# Designing an antibody Fv against a Mycobacterium avium replication-relaxation family protein

The binder covered a largely helical surface of a replication-relaxation family protein from Mycobacterium avium. A histidine-bearing loop lay between an acidic helix and a helix presenting arginine and histidine. All structures and outcomes here were computed, with no affinity measurements behind them.

Target sequence: MTTPNTGGSDRLHVVLLRLLADHHNALTTAQLRDLATEDLDRVGGVPLVNEVVYRALRTLLRRGTVRRHRSGGRHVQWSLTPSGRAAVHTESRAQ

Starting Fv: VH: QVQLVQSGAEVKKPGASVKVSCRASGYIFTSHSISWVRQAPGQGLEWMGWINPNTGETDYSQKLQGRVTMTTDTSTNTVYMELRTLQSDDTAVYYCARLNFKYLKGQYHYAMDVWGQGTTVTVSS VL: DVVMTQSPLSLPVTLGQPASISCRSSQSSLGIFARRRLNWFQQGPGQSPRRLIYKASNRASGVPDRFSGSGSGTDFTLKISRVEAEDVGVYYCMQRYGGRDTFGGGTKVEIK

Computed backbone of the complex, before any changes:
């Protein structure tokens, strides 16, 4: 029997989806990194790095919960999909 | 200069629907989402939902999901809120409010920064 | 759903005296609720609401420094160091969580 669970950075994934739900405009990886660092209240003031956040966003992209935009700018922007919004609502339920 | 102007007062019977309009001026209509908030007589504020006029995306309070629909008309810079199957406890002043999100170097803040004048909806038999 | 509980419901205050309003979120789960999404609004008599405090402790532009916000986790406080006549009205906390907003029940501040 296999154990298919991939625990990983699940807390970061939840935070990123919530940040995208709380903002109505697409956000860059760097903006999401800064907001996620503030939101997680990192002990010792050690911020997230772009590579960690980008990898988490790539995972969310593969899951279909975010989409990636390249319109007009050099920096990738991210926004929530309908599937991602549904996931946020499920996570927002008490207990 | 930024203004949200709402449609006039409505009197409805139980079971009817109401559609309140909110016309925006003084800014680029698609640059900000619009929230709806209601206030029953002598009661507090109750958030109803928002609509993003750029994408058409909506989200509604869980309480009102299924009874409320928000739409936009970009040719007239207007947001509509429709509440169906009205009951007496839907009697309230209905406000539209502009959402302003500001991101400044790792900091986020949020405001309902401009409010409409309110629309009184009375539901009585 | 998140429930935001304010106290007191009514707060009569003598001019020049301090006022303190509390707000508690029903959301107690670890890592879900952050003070960074806690806002305060003020609604004067017959007026539309206006923003007052964002991120629990930051004053909005044009808000006098006699207003201050504090708190974290599930418990938050709005203080007015010296109440003035123009401070009469109803004060609401609000939490944005997962793209949805929830207001507290309100606290009516009035001059006695």
């Amino acid at each position: 029997m296999t154990t298919p669970n991939t625990g990983g950075s699940d807390r970061l994934h939840v935070v990123l989806l919530r940040l995208l739900a709380d903002h109505h405009n697409a956000l860059t990886t760097a903006q999401l990194r800064d907001l996620a660092t503030e939101d997680l209240d990192r002990v010792g003031g050690v911020p997230l790095v772009n590579e960690v956040v980008y990898r988490a966003l790539r995972t969310l992209l593969r899951r279909g919960t975010v989409r990636r935009h390249r319109s007009g700018g050099r920096h990738v922007q991210w926004s929530l999909t309908p599937s991602g919004r549904a996931a946020v609502h499920t996570e927002s339920r008490a207990q | 200069q930024v203004q949200l102007v709402q449609s006039g007062a409505e009197v409805k019977k139980p079971g009817a629907s109401v559609k309140v309009s909110c016309r925006a001026s003084g800014y680029i209509f698609t640059s900000h989402s619009i929230s709806w908030v209601r206030q029953a007589p002598g009661q507090g504020l109750e958030w109803m939902g928002w609509i993003n006029p750029n994408t058409g995306e909506t989200d509604y309070s869980q309480k009102l999901q299924g009874r409320v629909t928000m739409t936009t008309d970009t040719s007239t810079n207007t947001v509509y809120m429709e509440l169906r199957t009205l009951q007496s406890d839907d009697t309230a002043v209905y406000y539209c409010a502009r959402l302003n999100f500001k991101y400044l170097k790792g900091q986020y803040h949020y405001a309902m920064d401009v409010w409409g004048q309110g629309t009184t909806v009375t539901v009585s038999s | 759903d998140v429930v935001m509980t304010q106290s007191p419901l009514s707060l009569p205050v003598t001019l020049g005296q301090p006022a303190s309003i509390s707000c508690r979120s029903s959301q107690s789960s670890l890592g879900i609720f952050a003070r960074r999404r806690l806002n305060w609004f003020q609604q004067g008599p017959g007026q539309s609401p206006r923003r007052l405090i964002y991120k629990a402790s930051n004053r909005a532009s044009g808000v006098p420094d006699r207003f201050s916000g504090s708190g974290s986790g599930t418990d938050f406080t709005l203080k007015i160091s010296r109440v003035e006549a123009e401070d009469v009205g109803v004060y609401y906390c609000m939490q944005r969580y997962g793209g949805r907003d929830t207001f507290g029940g309100g606290t009516k501040v009035e001059i006695k």

Numbering is sequential along each chain. Binder residues are marked heavy or light, and all others belong to the target.

Initially, heavy S33, W50 and N52 surrounded target H24, while heavy E57 and D59 paired with target R85. Light R37 and the backbone of light G98 and G99 engaged target D22. Each round was compared with the reference, the best design so far.

## Round 1: heavy G106D and Y108W

Heavy G106D and Y108W were expected to leave affinity about unchanged. Within CDR-H3, the aspartate found no steady partner, and the tryptophan rested against H23 and L35 as the tyrosine had. Neither mutation was kept.

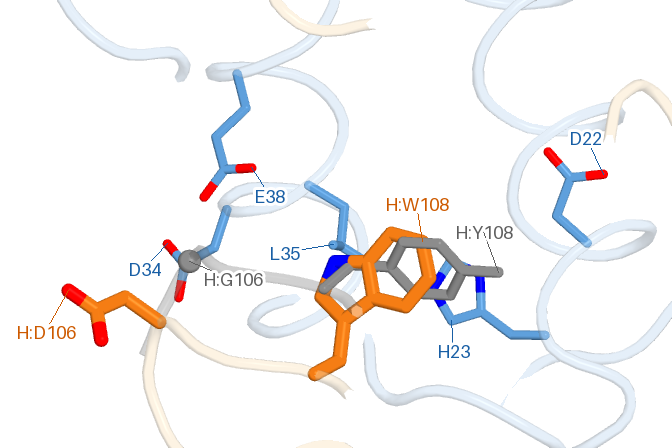
Heavy G106D and Y108W near target H23, D34, L35 and E38, with old side chains gray, new ones orange and target residues blue. Each close-up shows one of several predicted models, with close polar atoms joined by dashes; the text follows the consensus of the predictions, so the two can differ.

## Round 2: light G98Q and G99H

With light G98Q and G99H, the design was far inferior by the score and was dropped. Both CDR-L3 glycines had hydrogen-bonded to D22 through their backbones, but the variant could not be placed reliably. At least one new side chain may have crowded or distorted the turn.

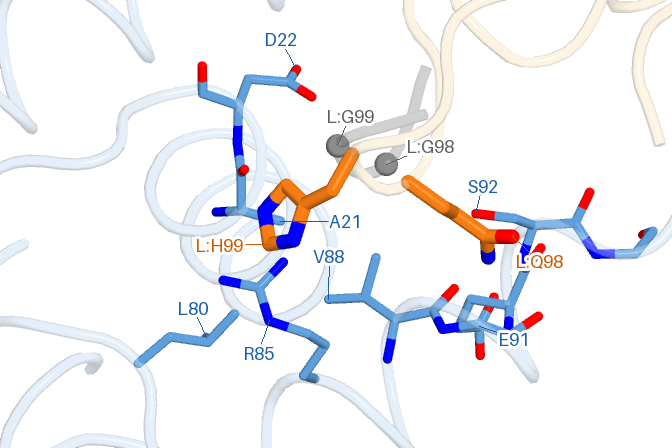
Light G98Q and G99H, overlaid on the earlier pose, near target D22, V88 and H89.

## Round 3: heavy Y110E and light L30D

Heavy Y110E and light L30D were expected to enhance affinity, and both entered the reference. Neither original residue had held a steady contact. The CDR-L1 aspartate now formed a salt bridge with R11, while the CDR-H3 glutamate only grazed D22. Light R100 also gained a hydrogen bond to target H89. The charge pair may have helped, but neither mutation was tested alone.

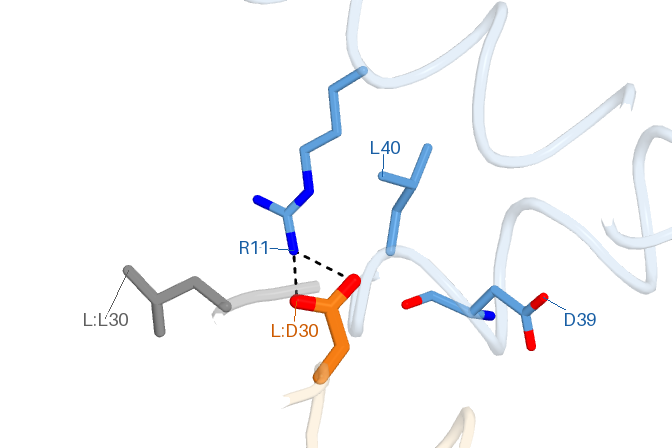
Light L30D near target R11, with the old binder overlaid on the new pose.

## Round 4: heavy W50N and N52Y

The CDR-H2 pair heavy W50N and N52Y proved far inferior by the score and was discarded. Both new side chains touched H24, and the tyrosine reached N25. However, both positions lost their hydrogen bonds to H24, and the tryptophan's packing against R85 vanished, which probably loosened the hold on the loop.

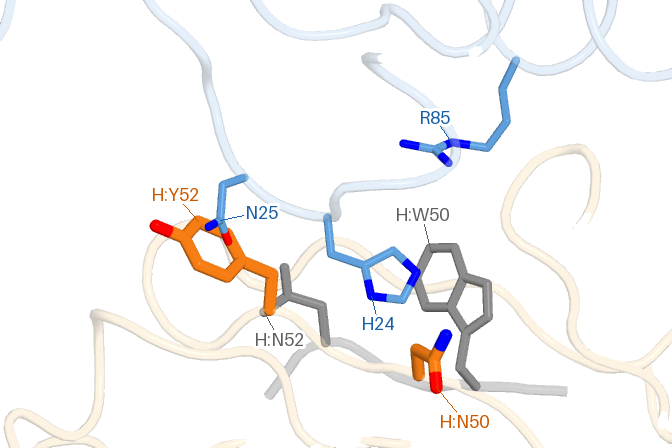
Heavy W50N and N52Y beside target H24, N25 and R85.

## Round 5: light Y97V and R100Y

Light Y97V and R100Y came out about level by the score, so the reference stood. In CDR-L3, valine gave up a hydrogen bond to R18 and packing against R18 and S92. The new tyrosine reproduced arginine's packing and hydrogen bond with H89, suggesting that positive charge was dispensable there.

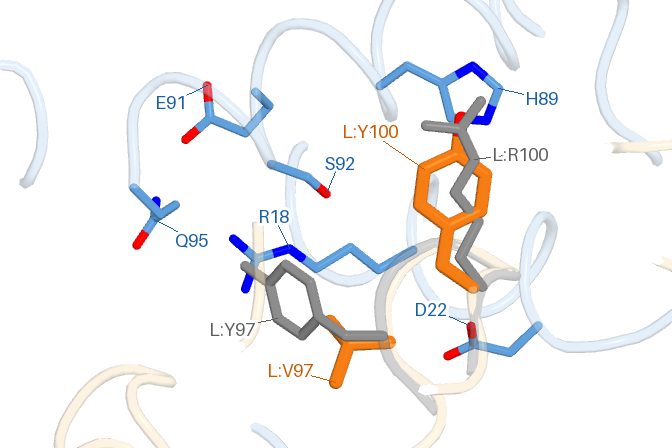
Light Y97V and R100Y near target R18, H89 and S92.

## Round 6: heavy Y108L and light I32V

Little change in affinity was expected from heavy Y108L and light I32V, and neither was retained. Leucine kept the tyrosine's contact with H23 and added L35. In CDR-L1, valine settled against E38, which isoleucine had only brushed. Both sites apparently tolerated smaller hydrophobic groups.

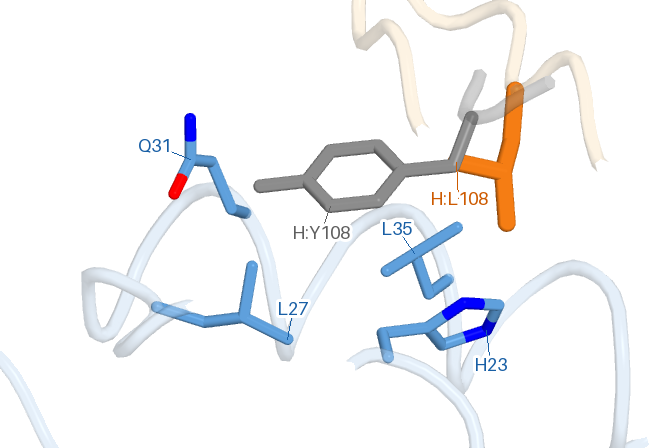
Heavy Y108L among target H23, L27, Q31 and L35.

## Round 7: light D30S and Y97W

Light D30S with Y97W roughly tied the reference by the score and was not adopted. Serine lost the salt bridge to R11. Tryptophan still lay against R18, without the tyrosine's hydrogen bond or its S92 contact. The R11 bridge therefore seemed inessential.

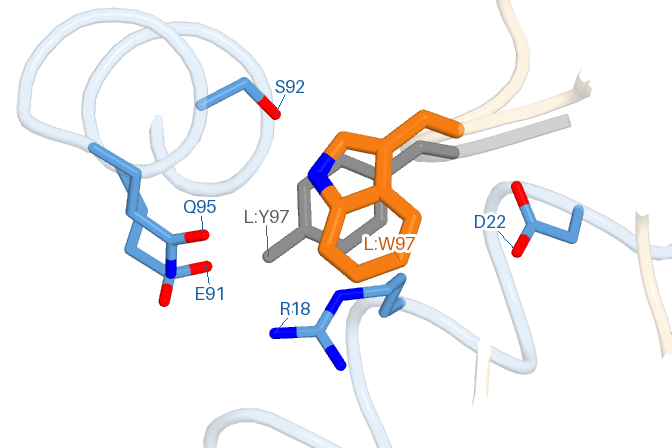
Light Y97W near target R18, D22 and S92.

## Round 8: light R96H and R100S

Light R96H and R100S were expected to reduce affinity sharply and were rejected. The first arginine had packed and hydrogen-bonded at D22, the second at H89. Shorter side chains may have failed to span these gaps, although no dependable pose emerged to show it.

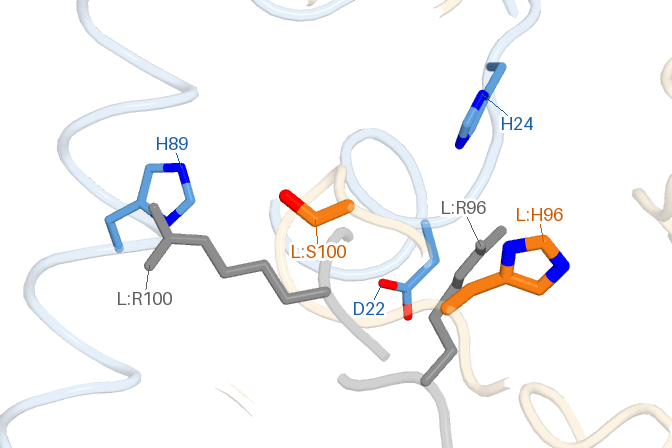
Light R96H and R100S with target D22, H24 and H89.

## Round 9: heavy E57R and light D30N

By the score, heavy E57R with light D30N was far inferior, leaving the reference in place. The salt bridges to R85 and R11 both disappeared: arginine found no stable partner, and asparagine merely skimmed R18. Since round 7 had tolerated losing the R11 bridge, the CDR-H2 charge reversal near R85 was the likelier cause.

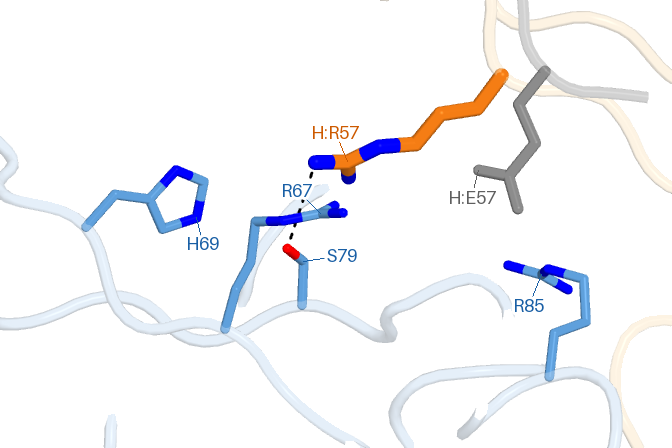
Heavy E57R near target R67, H69 and R85.

## Round 10: heavy D59N and light D30P

A large reduction in affinity was expected for heavy D59N and light D30P, and both were dropped. The heavy-chain aspartate had contacted R85 and H89, and the light-chain one R11. The variant's placement was uncertain, so lost charge and proline's backbone restriction remained only possible explanations.

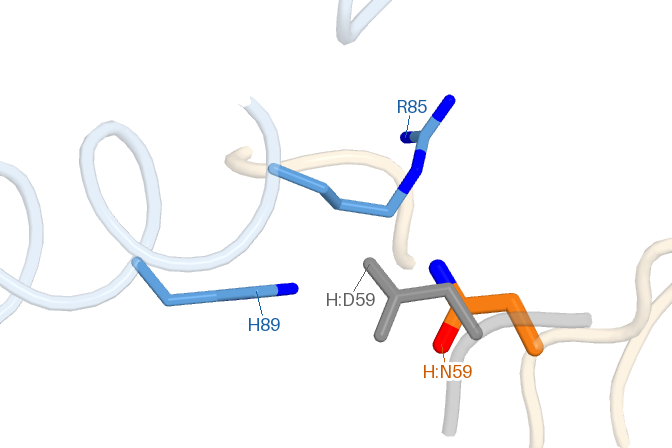
Heavy D59N beside target R85 and H89.

## Round 11: heavy W50S and D59P

Heavy W50S and D59P were far inferior by the score and went no further. The original residues had together engaged H24, R85 and H89, whereas the variant gave no trustworthy pose. Serine removed a broad aromatic surface, and proline may have disturbed the CDR-H2 strand.

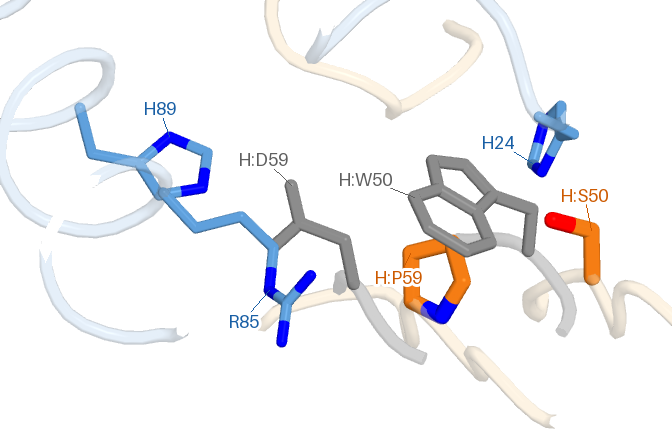
Heavy W50S and D59P near target H24, R85 and H89.

## Round 12: heavy L99E and Y108W

The design carrying heavy L99E and Y108W was superior by the score and became the reference. In CDR-H3, glutamate packed against H24, which leucine had scarcely reached, and tryptophan added L35 to the existing H23 contact. Heavy N52 gained a hydrogen bond to target N25. A carboxylate suits histidine, and the tryptophan had brought no gain in round 1, hinting at the glutamate, though the backgrounds differed.

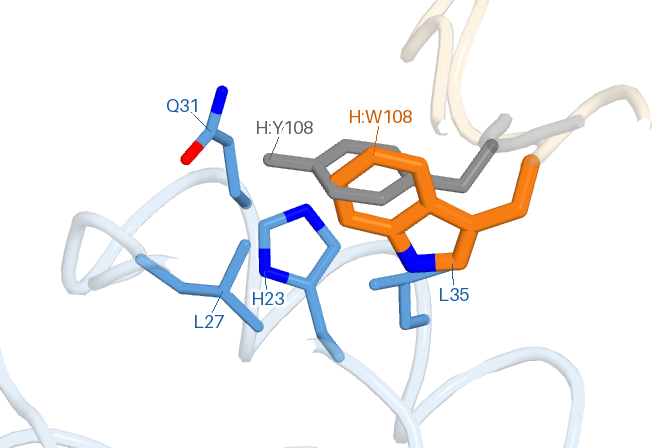
Heavy Y108W among target H23, L27, Q31 and L35.

## Round 13: light S28I and R100K

Light S28I and R100K were expected to reduce affinity greatly and were set aside. Light position 28 made no steady contact before or after. Lysine stayed against H89 but lost arginine's hydrogen bond, and heavy W108 left target L35. These modest changes did not fully explain so large a drop.

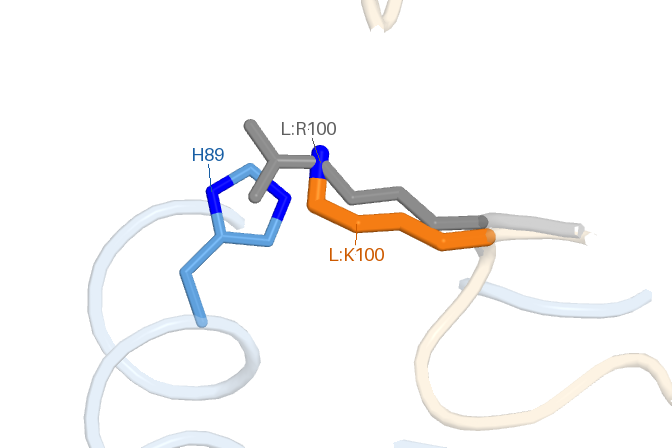
Light R100K beside target H89.

## Round 14: light F33R and G99W

Combining light F33R and G99W gave a design far inferior by the score, and the reference stayed. The CDR-L1 phenylalanine had lain against R18 and D39, and the glycine backbone had bonded to D22. No reliable pose was found. Arginine may have repelled R18, and, as in round 2, light position 99 may have lacked room for a ring.

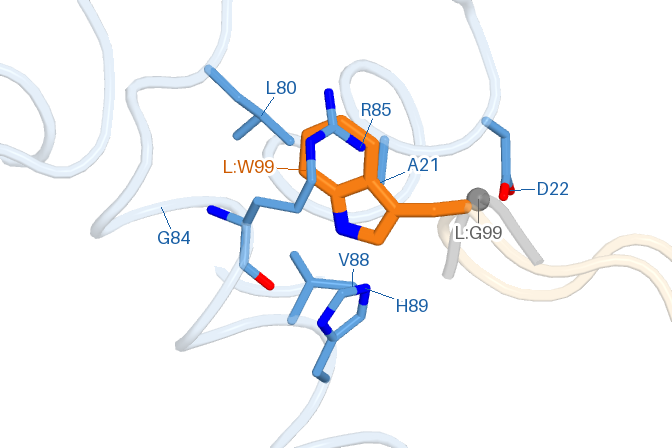
Light G99W, overlaid on the earlier pose, near target A21, D22, R85 and V88.

## Round 15: heavy Y103K and light G98L

Heavy Y103K and light G98L were expected to enhance affinity, and both were kept. In CDR-H3, lysine traded the tyrosine's Q31 and L35 packing and D34 hydrogen bond for a salt bridge with D34. Leucine preserved the backbone bond to D22 and added packing against V88 and H89. The pose shifted, with heavy S33 gaining hydrogen bonds to the histidine loop as heavy N52 lost its own. Either mutation could have driven the gain.

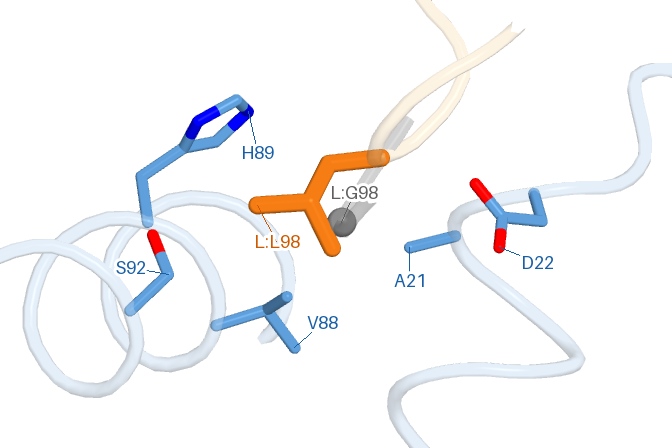
Light G98L near target D22, V88 and H89.

## The resulting design

The round 15 design was the best overall, far superior to the start by the score. It carried heavy L99E, Y103K, Y108W and Y110E, plus light L30D and G98L.

Final Fv: VH: QVQLVQSGAEVKKPGASVKVSCRASGYIFTSHSISWVRQAPGQGLEWMGWINPNTGETDYSQKLQGRVTMTTDTSTNTVYMELRTLQSDDTAVYYCARENFKKLKGQWHEAMDVWGQGTTVTVSS VL: DVVMTQSPLSLPVTLGQPASISCRSSQSSDGIFARRRLNWFQQGPGQSPRRLIYKASNRASGVPDRFSGSGSGTDFTLKISRVEAEDVGVYYCMQRYLGRDTFGGGTKVEIK

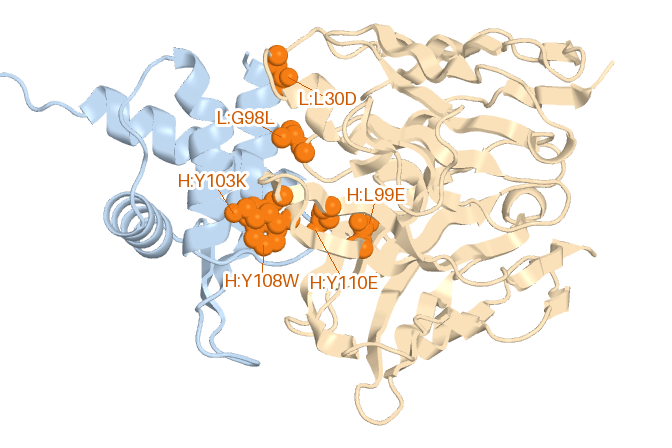
The final complex, with the target pale blue, the binder pale orange and side chains differing from the start as orange spheres.

## What the predictions favored

The predictions favored enclosing the target's H23–N25 loop with hydrogen-bonding groups (heavy S33, E99 and E110) and aromatic rings (heavy W50 and F101). Acidic D22, D34 and D39 suited positive partners, respectively light R37, heavy K103 and light R36. Hydrophobic side chains fitted at heavy 108, against target L35, and light 98, against target V88. At light 100, designs with arginine or tyrosine facing target H89 fared better than those with serine or lysine.

The predictions argued against bulk at light G99, shrinking heavy W50 or light R96, and replacing the acids heavy E57 and D59, although those two made no steady contact in the final pose. Because mutations always came in pairs, each of these preferences remained an inference.